The starting design is a 69-residue minibinder that lays a loop and two strands against ribonuclease VapC from Planctomycetaceae. The structures here are computed, and every effect on binding is likewise inferred by calculation rather than measured.

Target sequence: MATSGAYLLDTNILVHLIRRSIVGVAIESQFGLASSLNRCVISVVTVGEMYALAKKLNWGGTRQSNLAQLLGQVVWVDISHPDILAAYGDLDDVSSRSGRTMGKNDVWIAATAKVSGATLLTTDGDFDHLHVSHLNRIRIDSRSGQPLP

Starting binder: MEKKRLFSLPPGRAVVLKDGKISDFYEFSDDEEELKEFYKKVKEKFKGEEIEVNVNVKGENLVIKLEKQ

Predicted structure:
């Protein structure tokens, strides 16, 4: 059975995994993430968001340790690469022409998905207008942890 | 413009790009035999293909482009 490709994890997915919510456990089980975090990627933008959230949510030592362990296992994708920069401009333009205003960090995440070819796991609908034409994503129901169509 | 790397990898980790997209992940120790075996596995799997290998060897991030013959 082929298991090529990689998952790009957005901020909300990481929060679920670190909190070990019912949703997080479901995601981990469905995608085999417990044994494959070293085949997952995140944007450095998401790293920054996680540090900000940890402070905002006043995470204690256990969750900070879980965050550090997770960040040490996943592969980080930088944003200064010329292909990422170009994709940012392209995807921002595509979104604007579609009548969609994306958050700036979401545009960086979309550019990372497009350039890397990784499948974006997200609980947000903010990437729906870019799927399948520009990137591949799996939208996760934030209540059940099950993939949405 | 200076080349920028796409990944920030821990030591002993590698990501192979094929056609600019993530294709494979590798992990190896500091052992020279494991490093040689890593290069052998990549060369055999991607024989005749153009790939980019992003790897951290003993703390040094390297970007290695393998051209087809």
């Amino acid at each position: 059975m082929a298991t090529s490709g990689a998952y790009l994890l957005d901020t909300n997915i990481l929060v679920h995994l670190i909190r070990r919510s019912i949703v997080g456990v479901a995601i981990e089980s469905q995608f085999g993430l417990a044994s494959s975090l070293n085949r997952c990627v995140i944007s450095v933008v998401t790293v920054g968001e996680m540090y900000a959230l940890a402070k905002k949510l006043n995470w204690g030592g256990t969750r900070q340790s879980n965050l550090a362990q997770l960040l040490g296992q996943v592969v980080w994708v930088d944003i200064s690469h010329p292909d990422i920069l170009a994709a940012y401009g392209d995807l921002d333009d595509v979104s604007s022409r579609s009548g969609r205003t994306m958050g700036k960090n979401d545009v960086w995440i979309a550019a990372t998905a497009k350039v890397s070819g990784a499948t974006l796991l997200t609980t947000d609908g903010d990437f729906d207008h870019l799927h399948v034409s520009h990137l591949n994503r799996i939208r996760i129901d934030s209540r059940s942890g099950q993939p949405l169509p | 413009m200076e080349k920028k790397r796409l990944f920030s990898l821990p030591p002993g980790r590698a990501v192979v790009l094929k056609d600019g997209k993530i294709s494979d992940f590798y992990e190896f120790s500091d052992d020279e035999e494991e490093l040689k075996e890593f290069y052998k596995k990549v060369k055999e799997k991607f024989k005749g293909e153009e790939i980019e290998v992003n790897v951290n060897v003993k703390g040094e991030n390297l970007v290695i482009k393998l051209e087809k013959q």

The binder's loop runs along a target strand, with backbone hydrogen bonds from Leu6 to target Asp78 and from Ser8 to target Trp76. Binder Phe7, Leu9, Val15 and Phe25 gather around target Val75, while Arg13 and Glu27 reach target Asn38. Binder Lys21 and Ile22 hold the end of a target helix, Lys114 to Ser116.

Each candidate mutates the incumbent, meaning the best design so far. Mutations are always in the binder, and the contact partners named for a binder residue are always in the target.

The first candidate changes arginine 13 to threonine and phenylalanine 25 to aspartate. Arg13, on the first strand, hydrogen-bonds to the backbone of Asn38 and Gln73. Phe25, on the second, rests against Ala6, Arg39, Val41 and Val75. The calculation strongly disfavors the pair. No reliable binding position emerges, plausibly because a long hydrogen-bond donor and a hydrophobic ring disappear together.

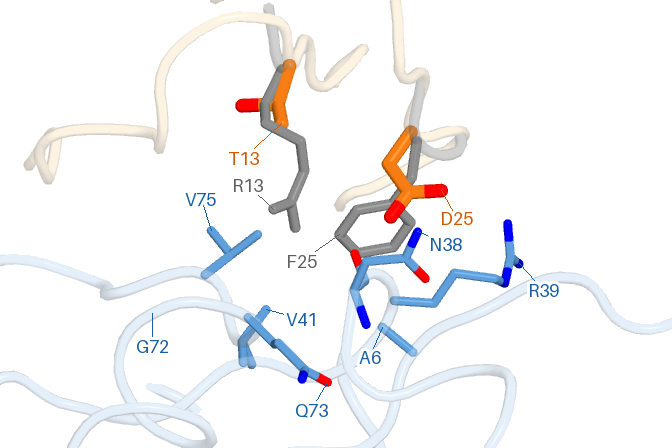
Arginine 13 to threonine and phenylalanine 25 to aspartate, overlaid on the earlier pose near target Asn38, Val41 and Gln73, with old side chains gray, new ones orange and target residues blue. Dashes in these pictures mark polar contacts in a single prediction; some don't hold up in repeat predictions, and the text doesn't count them.

Next comes leucine 6 to alanine, in the loop, where the leucine touches Val77, His81 and Ile84. Predicted binding is reduced. Alanine keeps the backbone bond to Asp78 and the His81 contact but reaches neither Val77 nor Ile84, and binder Lys21 loses its bond to Val115. A methyl group may simply be too small here.

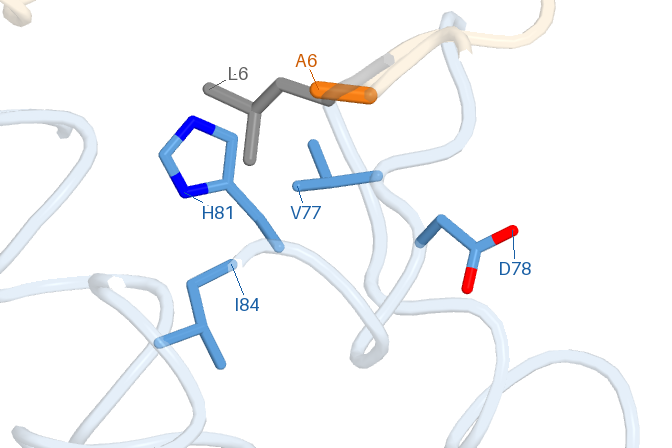
Leucine 6 to alanine, beside target Val77, Asp78, His81 and Ile84.

Another candidate combines leucine 6 to isoleucine, at that same patch, with glycine 20 to leucine, at a loop position that only grazes Val115. Predicted binding is greatly reduced, and the binder cannot be placed with confidence. Branching near the backbone at position 6 or losing glycine's flexibility could each disturb a loop, but the two cannot be separated.

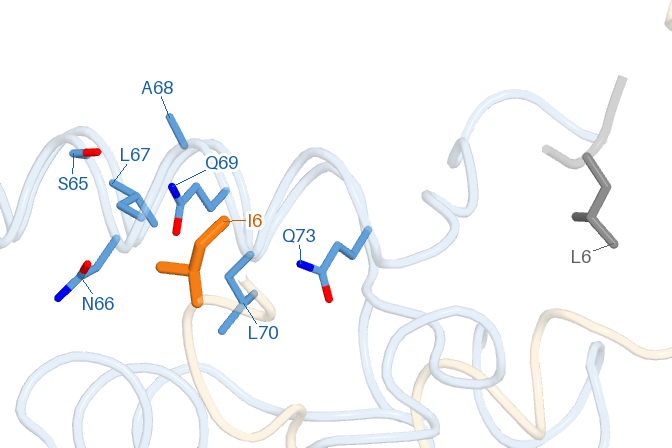
Leucine 6 to isoleucine, overlaid on the earlier pose, with target Ser65 through Leu70 and Gln73.

Lysine 4 to leucine is tried with leucine 6 to phenylalanine. In the loop, Lys4 lies against Ser80, His81 and Pro82, next to Leu6's site on Val77, His81 and Ile84. This combination is disfavored. Phe6 keeps leucine's contacts and adds Val115, whereas Leu4 retains only Pro82. The loss at position 4 may outweigh the gain, though neither mutation is isolated here.

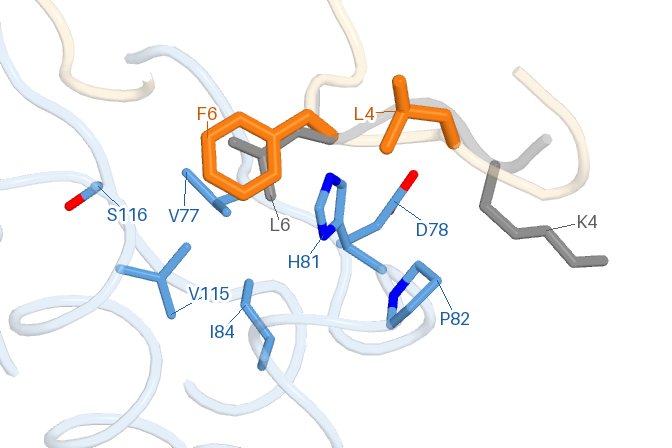
Lysine 4 to leucine and leucine 6 to phenylalanine, near target Val77, His81, Pro82, Ile84 and Val115.

Farther along the loop, phenylalanine 7 to tyrosine is paired with leucine 9 to proline. Phe7 covers Val75 and Val77, and Leu9 touches Val75. Predicted binding is greatly improved, and this candidate becomes the incumbent. Tyr7 keeps both valines and adds Ser116. Pro9 itself hardly meets Val75, but binder Pro10 now settles against Gln73 and Val75, and Arg13 gains a hydrogen bond to Asn38. Proline may stiffen the loop in a shape that presents its neighbors well, although the credit belongs to the pair.

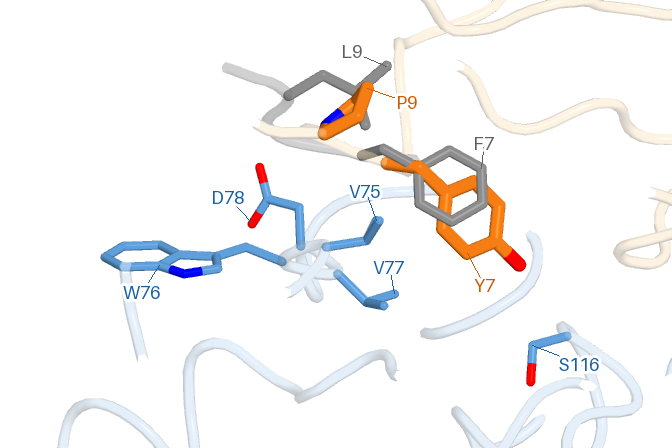
Phenylalanine 7 to tyrosine and leucine 9 to proline, beside target Val75 through Asp78 and Ser116.

With Tyr7 and Pro9 carried forward, the next mutation is lysine 4 to arginine. In this incumbent the lysine only brushes Ser80 and His81. Predicted binding is essentially unchanged, so lysine stays. Arg4 makes a hydrogen bond to His81 through its backbone, which suggests that exchanging one long cationic side chain for another matters little here.

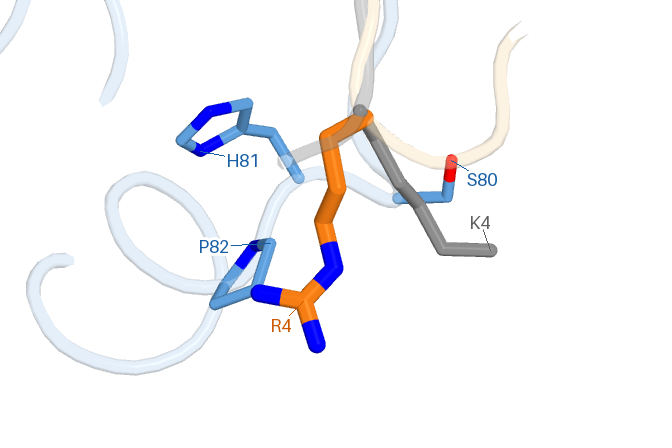
Lysine 4 to arginine, beside target Ser80, His81 and Pro82.

Phenylalanine 25 to tyrosine adds a hydroxyl to a ring that now contacts target Ala6, Asn38, Arg39 and Val41. It is strongly disfavored by the calculation. Tyr25 gains a hydrogen bond to the Arg39 backbone but leaves Ala6 and Val41. Binder Arg13 also loses bonds to Asn38 and Gln73, and Ile22 loses target Ala6. Accommodating the hydroxyl probably pulls the ring off its nonpolar seat and unsettles its neighbors.

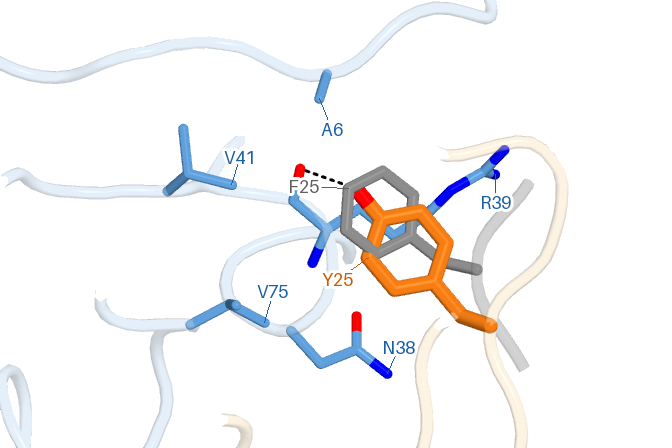
Phenylalanine 25 to tyrosine, among target Ala6, Asn38, Arg39, Val41 and Val75.

Leucine 6 to glutamate puts a charge where the incumbent touches Val77, Asp78, His81 and Ile84. The calculation has no real preference, and leucine is retained. Glu6 keeps the Asp78 backbone bond and the His81 contact, while binder Val15 loses Val75. Alanine kept the same partners in the starting design yet was disfavored, so contacts alone do not explain the difference.

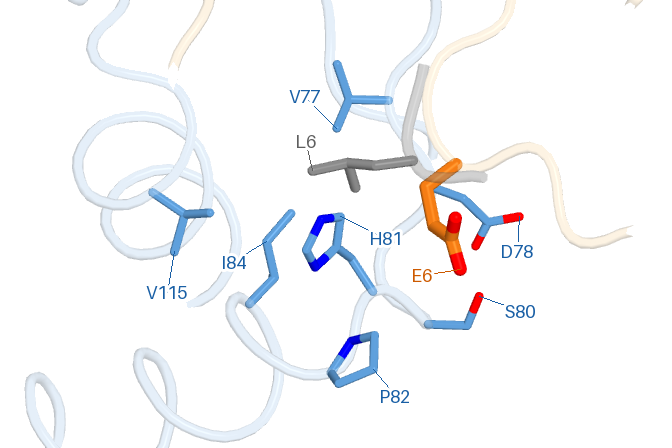
Leucine 6 to glutamate, near target Val77, Asp78, His81 and Ile84.

The next candidate carries glycine 20 to tryptophan and phenylalanine 25 to tryptophan. Gly20 skims Val115, and Phe25 sits on Ala6, Asn38, Arg39 and Val41. Predicted binding is reduced. Trp20 reaches His81 and hydrogen-bonds to Asp83, but Trp25 misses Val41. Binder Tyr7 loses Ser116, Val15 loses Val75, and Lys21 trades its Lys114 bond for contact with Gly117. The bulky rings seem to buy new contacts at the expense of the existing fit.

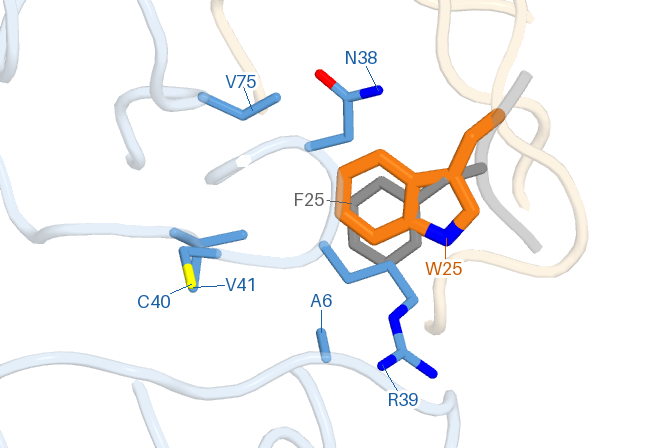
Phenylalanine 25 to tryptophan, among target Ala6, Asn38, Arg39, Val41 and Val75.

Tyrosine 7 to phenylalanine comes with glutamate 27 to serine. Tyr7 contacts Val75, Val77 and Ser116, while Glu27, on the second strand, hydrogen-bonds to Asn38. The calculation disfavors this candidate. Phe7 keeps those partners and adds Val41, but Ser27 scarcely reaches Asn38. Despite small gains nearby, bonds from Arg13 to Asn38 and from Leu6 to Asp78 also go. A weakened network around target Asn38 is a plausible cause, though the missing tyrosine hydroxyl may contribute.

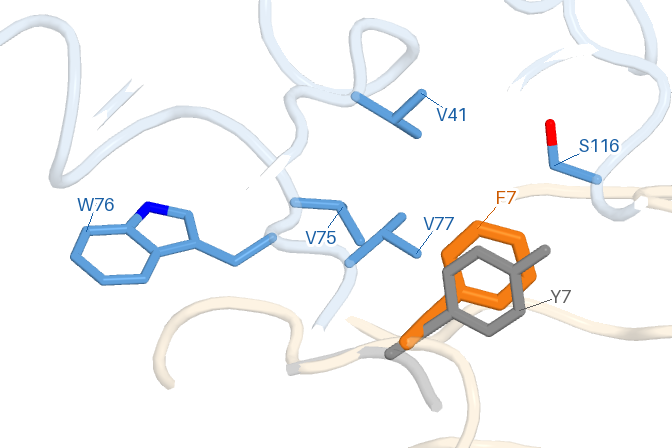
Tyrosine 7 to phenylalanine, beside target Val41, Val75, Val77 and Ser116.

Serine 8 to proline is then combined with proline 9 to leucine. Ser8 pairs its backbone with Trp76, and Pro9 lightly touches Val75. Predicted binding is sharply reduced. The binder shifts, and although Leu9 rests on Val75, Pro8 has no lasting contact, Tyr7 loses Ser116, and Pro10 loses Gln73 and Val75. Proline lacks a backbone NH and restricts the chain, so it likely disrupts pairing with the target strand.

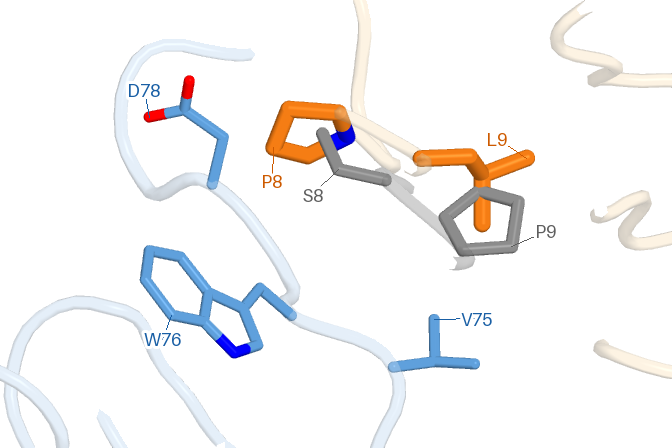
Serine 8 to proline and proline 9 to leucine, beside target Val75, Trp76 and Asp78.

A related candidate pairs serine 8 to proline with proline 10 to leucine, altering both the partner of Trp76 and a ring that nestles against Gly72 through Val75. It is heavily disfavored. The binder adopts a different pose, with Pro8 just grazing Ala34 and Gln73, and Leu10 grazing Ser36 and Gln73. This again casts suspicion on Pro8, although it is not tested alone.

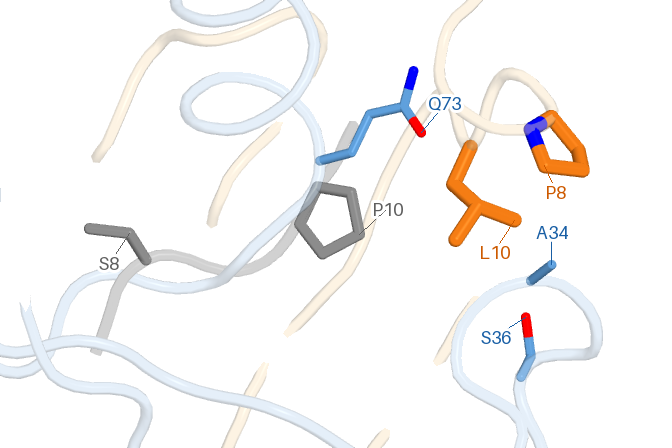
Serine 8 to proline and proline 10 to leucine, with the old binder overlaid on the new pose near target Ala34, Ser36 and Gln73.

Proline 10 to phenylalanine and arginine 13 to phenylalanine come next. Pro10 covers Gly72 through Val75, and Arg13 hydrogen-bonds to Asn38 and the Gln73 backbone. The result is a large reduction in predicted binding, with no dependable docked arrangement. Phenylalanine supplies neither proline's constraint nor arginine's donors, and either loss could be responsible.

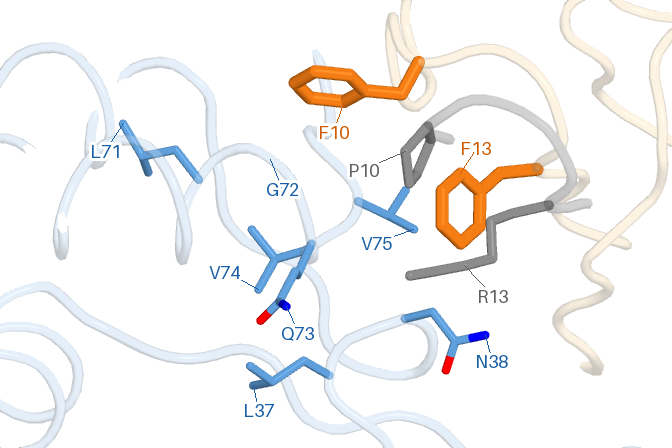
Proline 10 to phenylalanine and arginine 13 to phenylalanine, near target Leu37, Asn38 and Leu71 through Val75.

Lysine 21 to asparagine shortens a second-strand residue that hydrogen-bonds to the backbone of Lys114. The calculation disfavors it by a wide margin. Asn21 bonds to the Val115 backbone instead, while binder Arg13 loses a bond to Asn38 and Lys4 gains Pro82. Lysine's reach and positive charge probably suit the exposed carbonyls at this helix end better than a short neutral amide does.

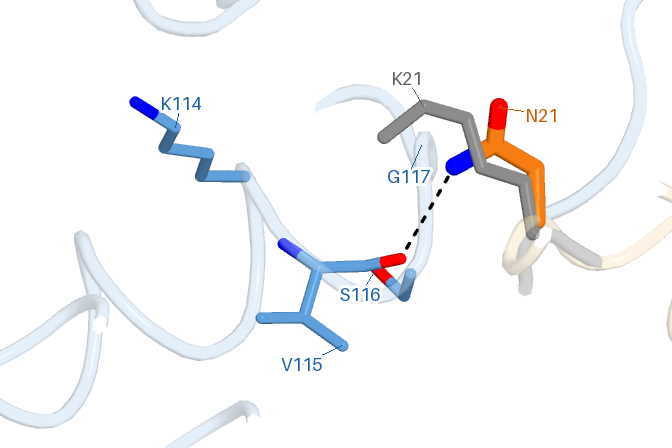
Lysine 21 to asparagine, beside target Lys114 through Gly117.

Proline 9 to leucine is now tried with arginine 13 to tyrosine, replacing a light touch on Val75 and the hydrogen bonds to Asn38 and Gln73. Predicted binding is greatly reduced. Leu9 contacts Val75, and Tyr13 lies against Asn38 without those bonds. Binder Val15 and Ile22 also lose packing against Val75 and Ser116, respectively. Both the lost polar anchor and a looser loop may contribute.

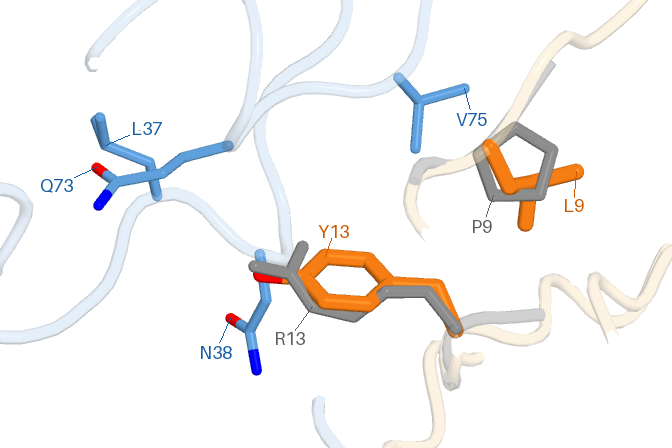
Proline 9 to leucine and arginine 13 to tyrosine, near target Leu37, Asn38, Gln73 and Val75.

Leucine 6 to phenylalanine is tested alone, replacing the side chain that meets Val77, Asp78, His81 and Ile84. It is favored by the calculation and joins the incumbent. Phe6 preserves the Asp78 backbone bond and lies across Asp78, Ser80, His81 and Pro82, leaving Val77 and Ile84, while binder Val15 loses Val75. A flat ring may cover this surface better. The same mutation was disfavored alongside Leu4, before Tyr7 and Pro9 were present, so its value appears to depend on context.

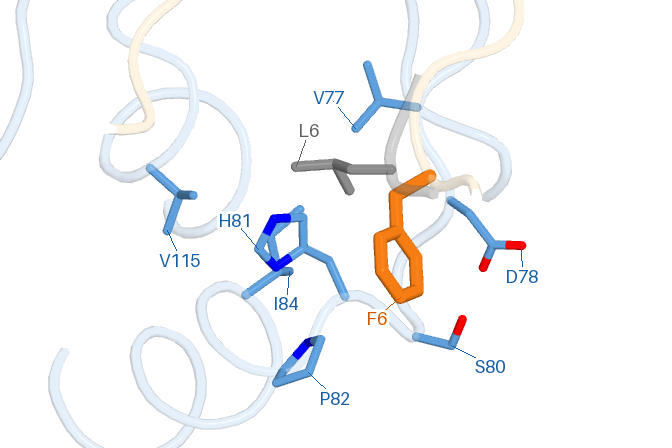
Leucine 6 to phenylalanine, near target Asp78, Ser80, His81 and Pro82.

On that background, aspartate 19 to asparagine, in a loop, is paired with valine 55 to glutamate, on the third strand. Neither original residue has a consistent target contact. Predicted binding is reduced. The replacements do not engage the target either, though Arg13 loses a bond to the Leu37 backbone. Direct contacts do not explain this, and an indirect effect on the binder's fold is only a guess.

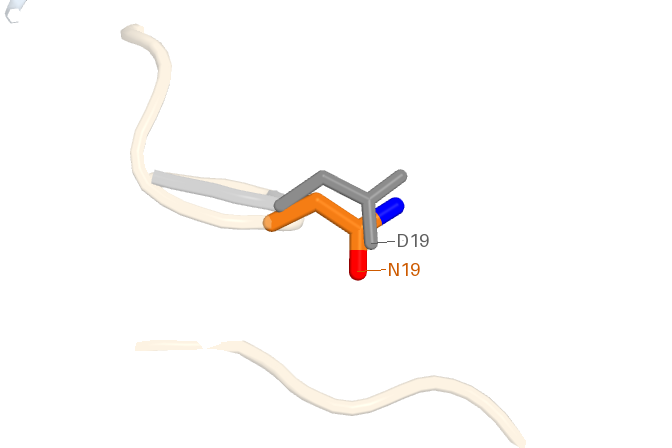
Aspartate 19 to asparagine, with no target residue close enough to be drawn.

The best design overall carries leucine 6 to phenylalanine, phenylalanine 7 to tyrosine and leucine 9 to proline. Its predicted binding is greatly improved over the start, and its interface is modelled with confidence.

Final binder: MEKKRFYSPPPGRAVVLKDGKISDFYEFSDDEEELKEFYKKVKEKFKGEEIEVNVNVKGENLVIKLEKQ

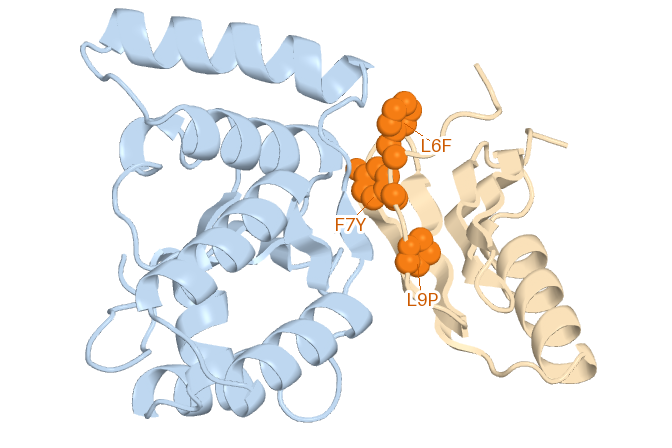
The final complex, with the target pale blue, the binder pale orange and side chains that differ from the start as orange spheres.

For this target, the predictions favor a binder loop that pairs its backbone with target Trp76 and Asp78. On that loop they favor phenylalanine at position 6 over target His81 and Pro82, an aromatic ring at 7 over target Val75 and Val77, and prolines at 9 and 10. On the binder's strands, they favor Arg13 and Glu27 as hydrogen-bond partners for target Asn38, Lys21 at the helix end, and an unsubstituted phenylalanine at 25 against target Ala6 and Val41. Binder Ile22 adds a backbone bond to target Ser116, though it is never varied.

The clearest things to avoid, each disfavored alone, are alanine at binder position 6, asparagine at 21 and tyrosine at 25. Paired mutations also argue against proline at 8, bulk at 20, and replacing Pro10 or Arg13. A new contact is seldom favored when it costs the hydrogen bonds or packing already in place.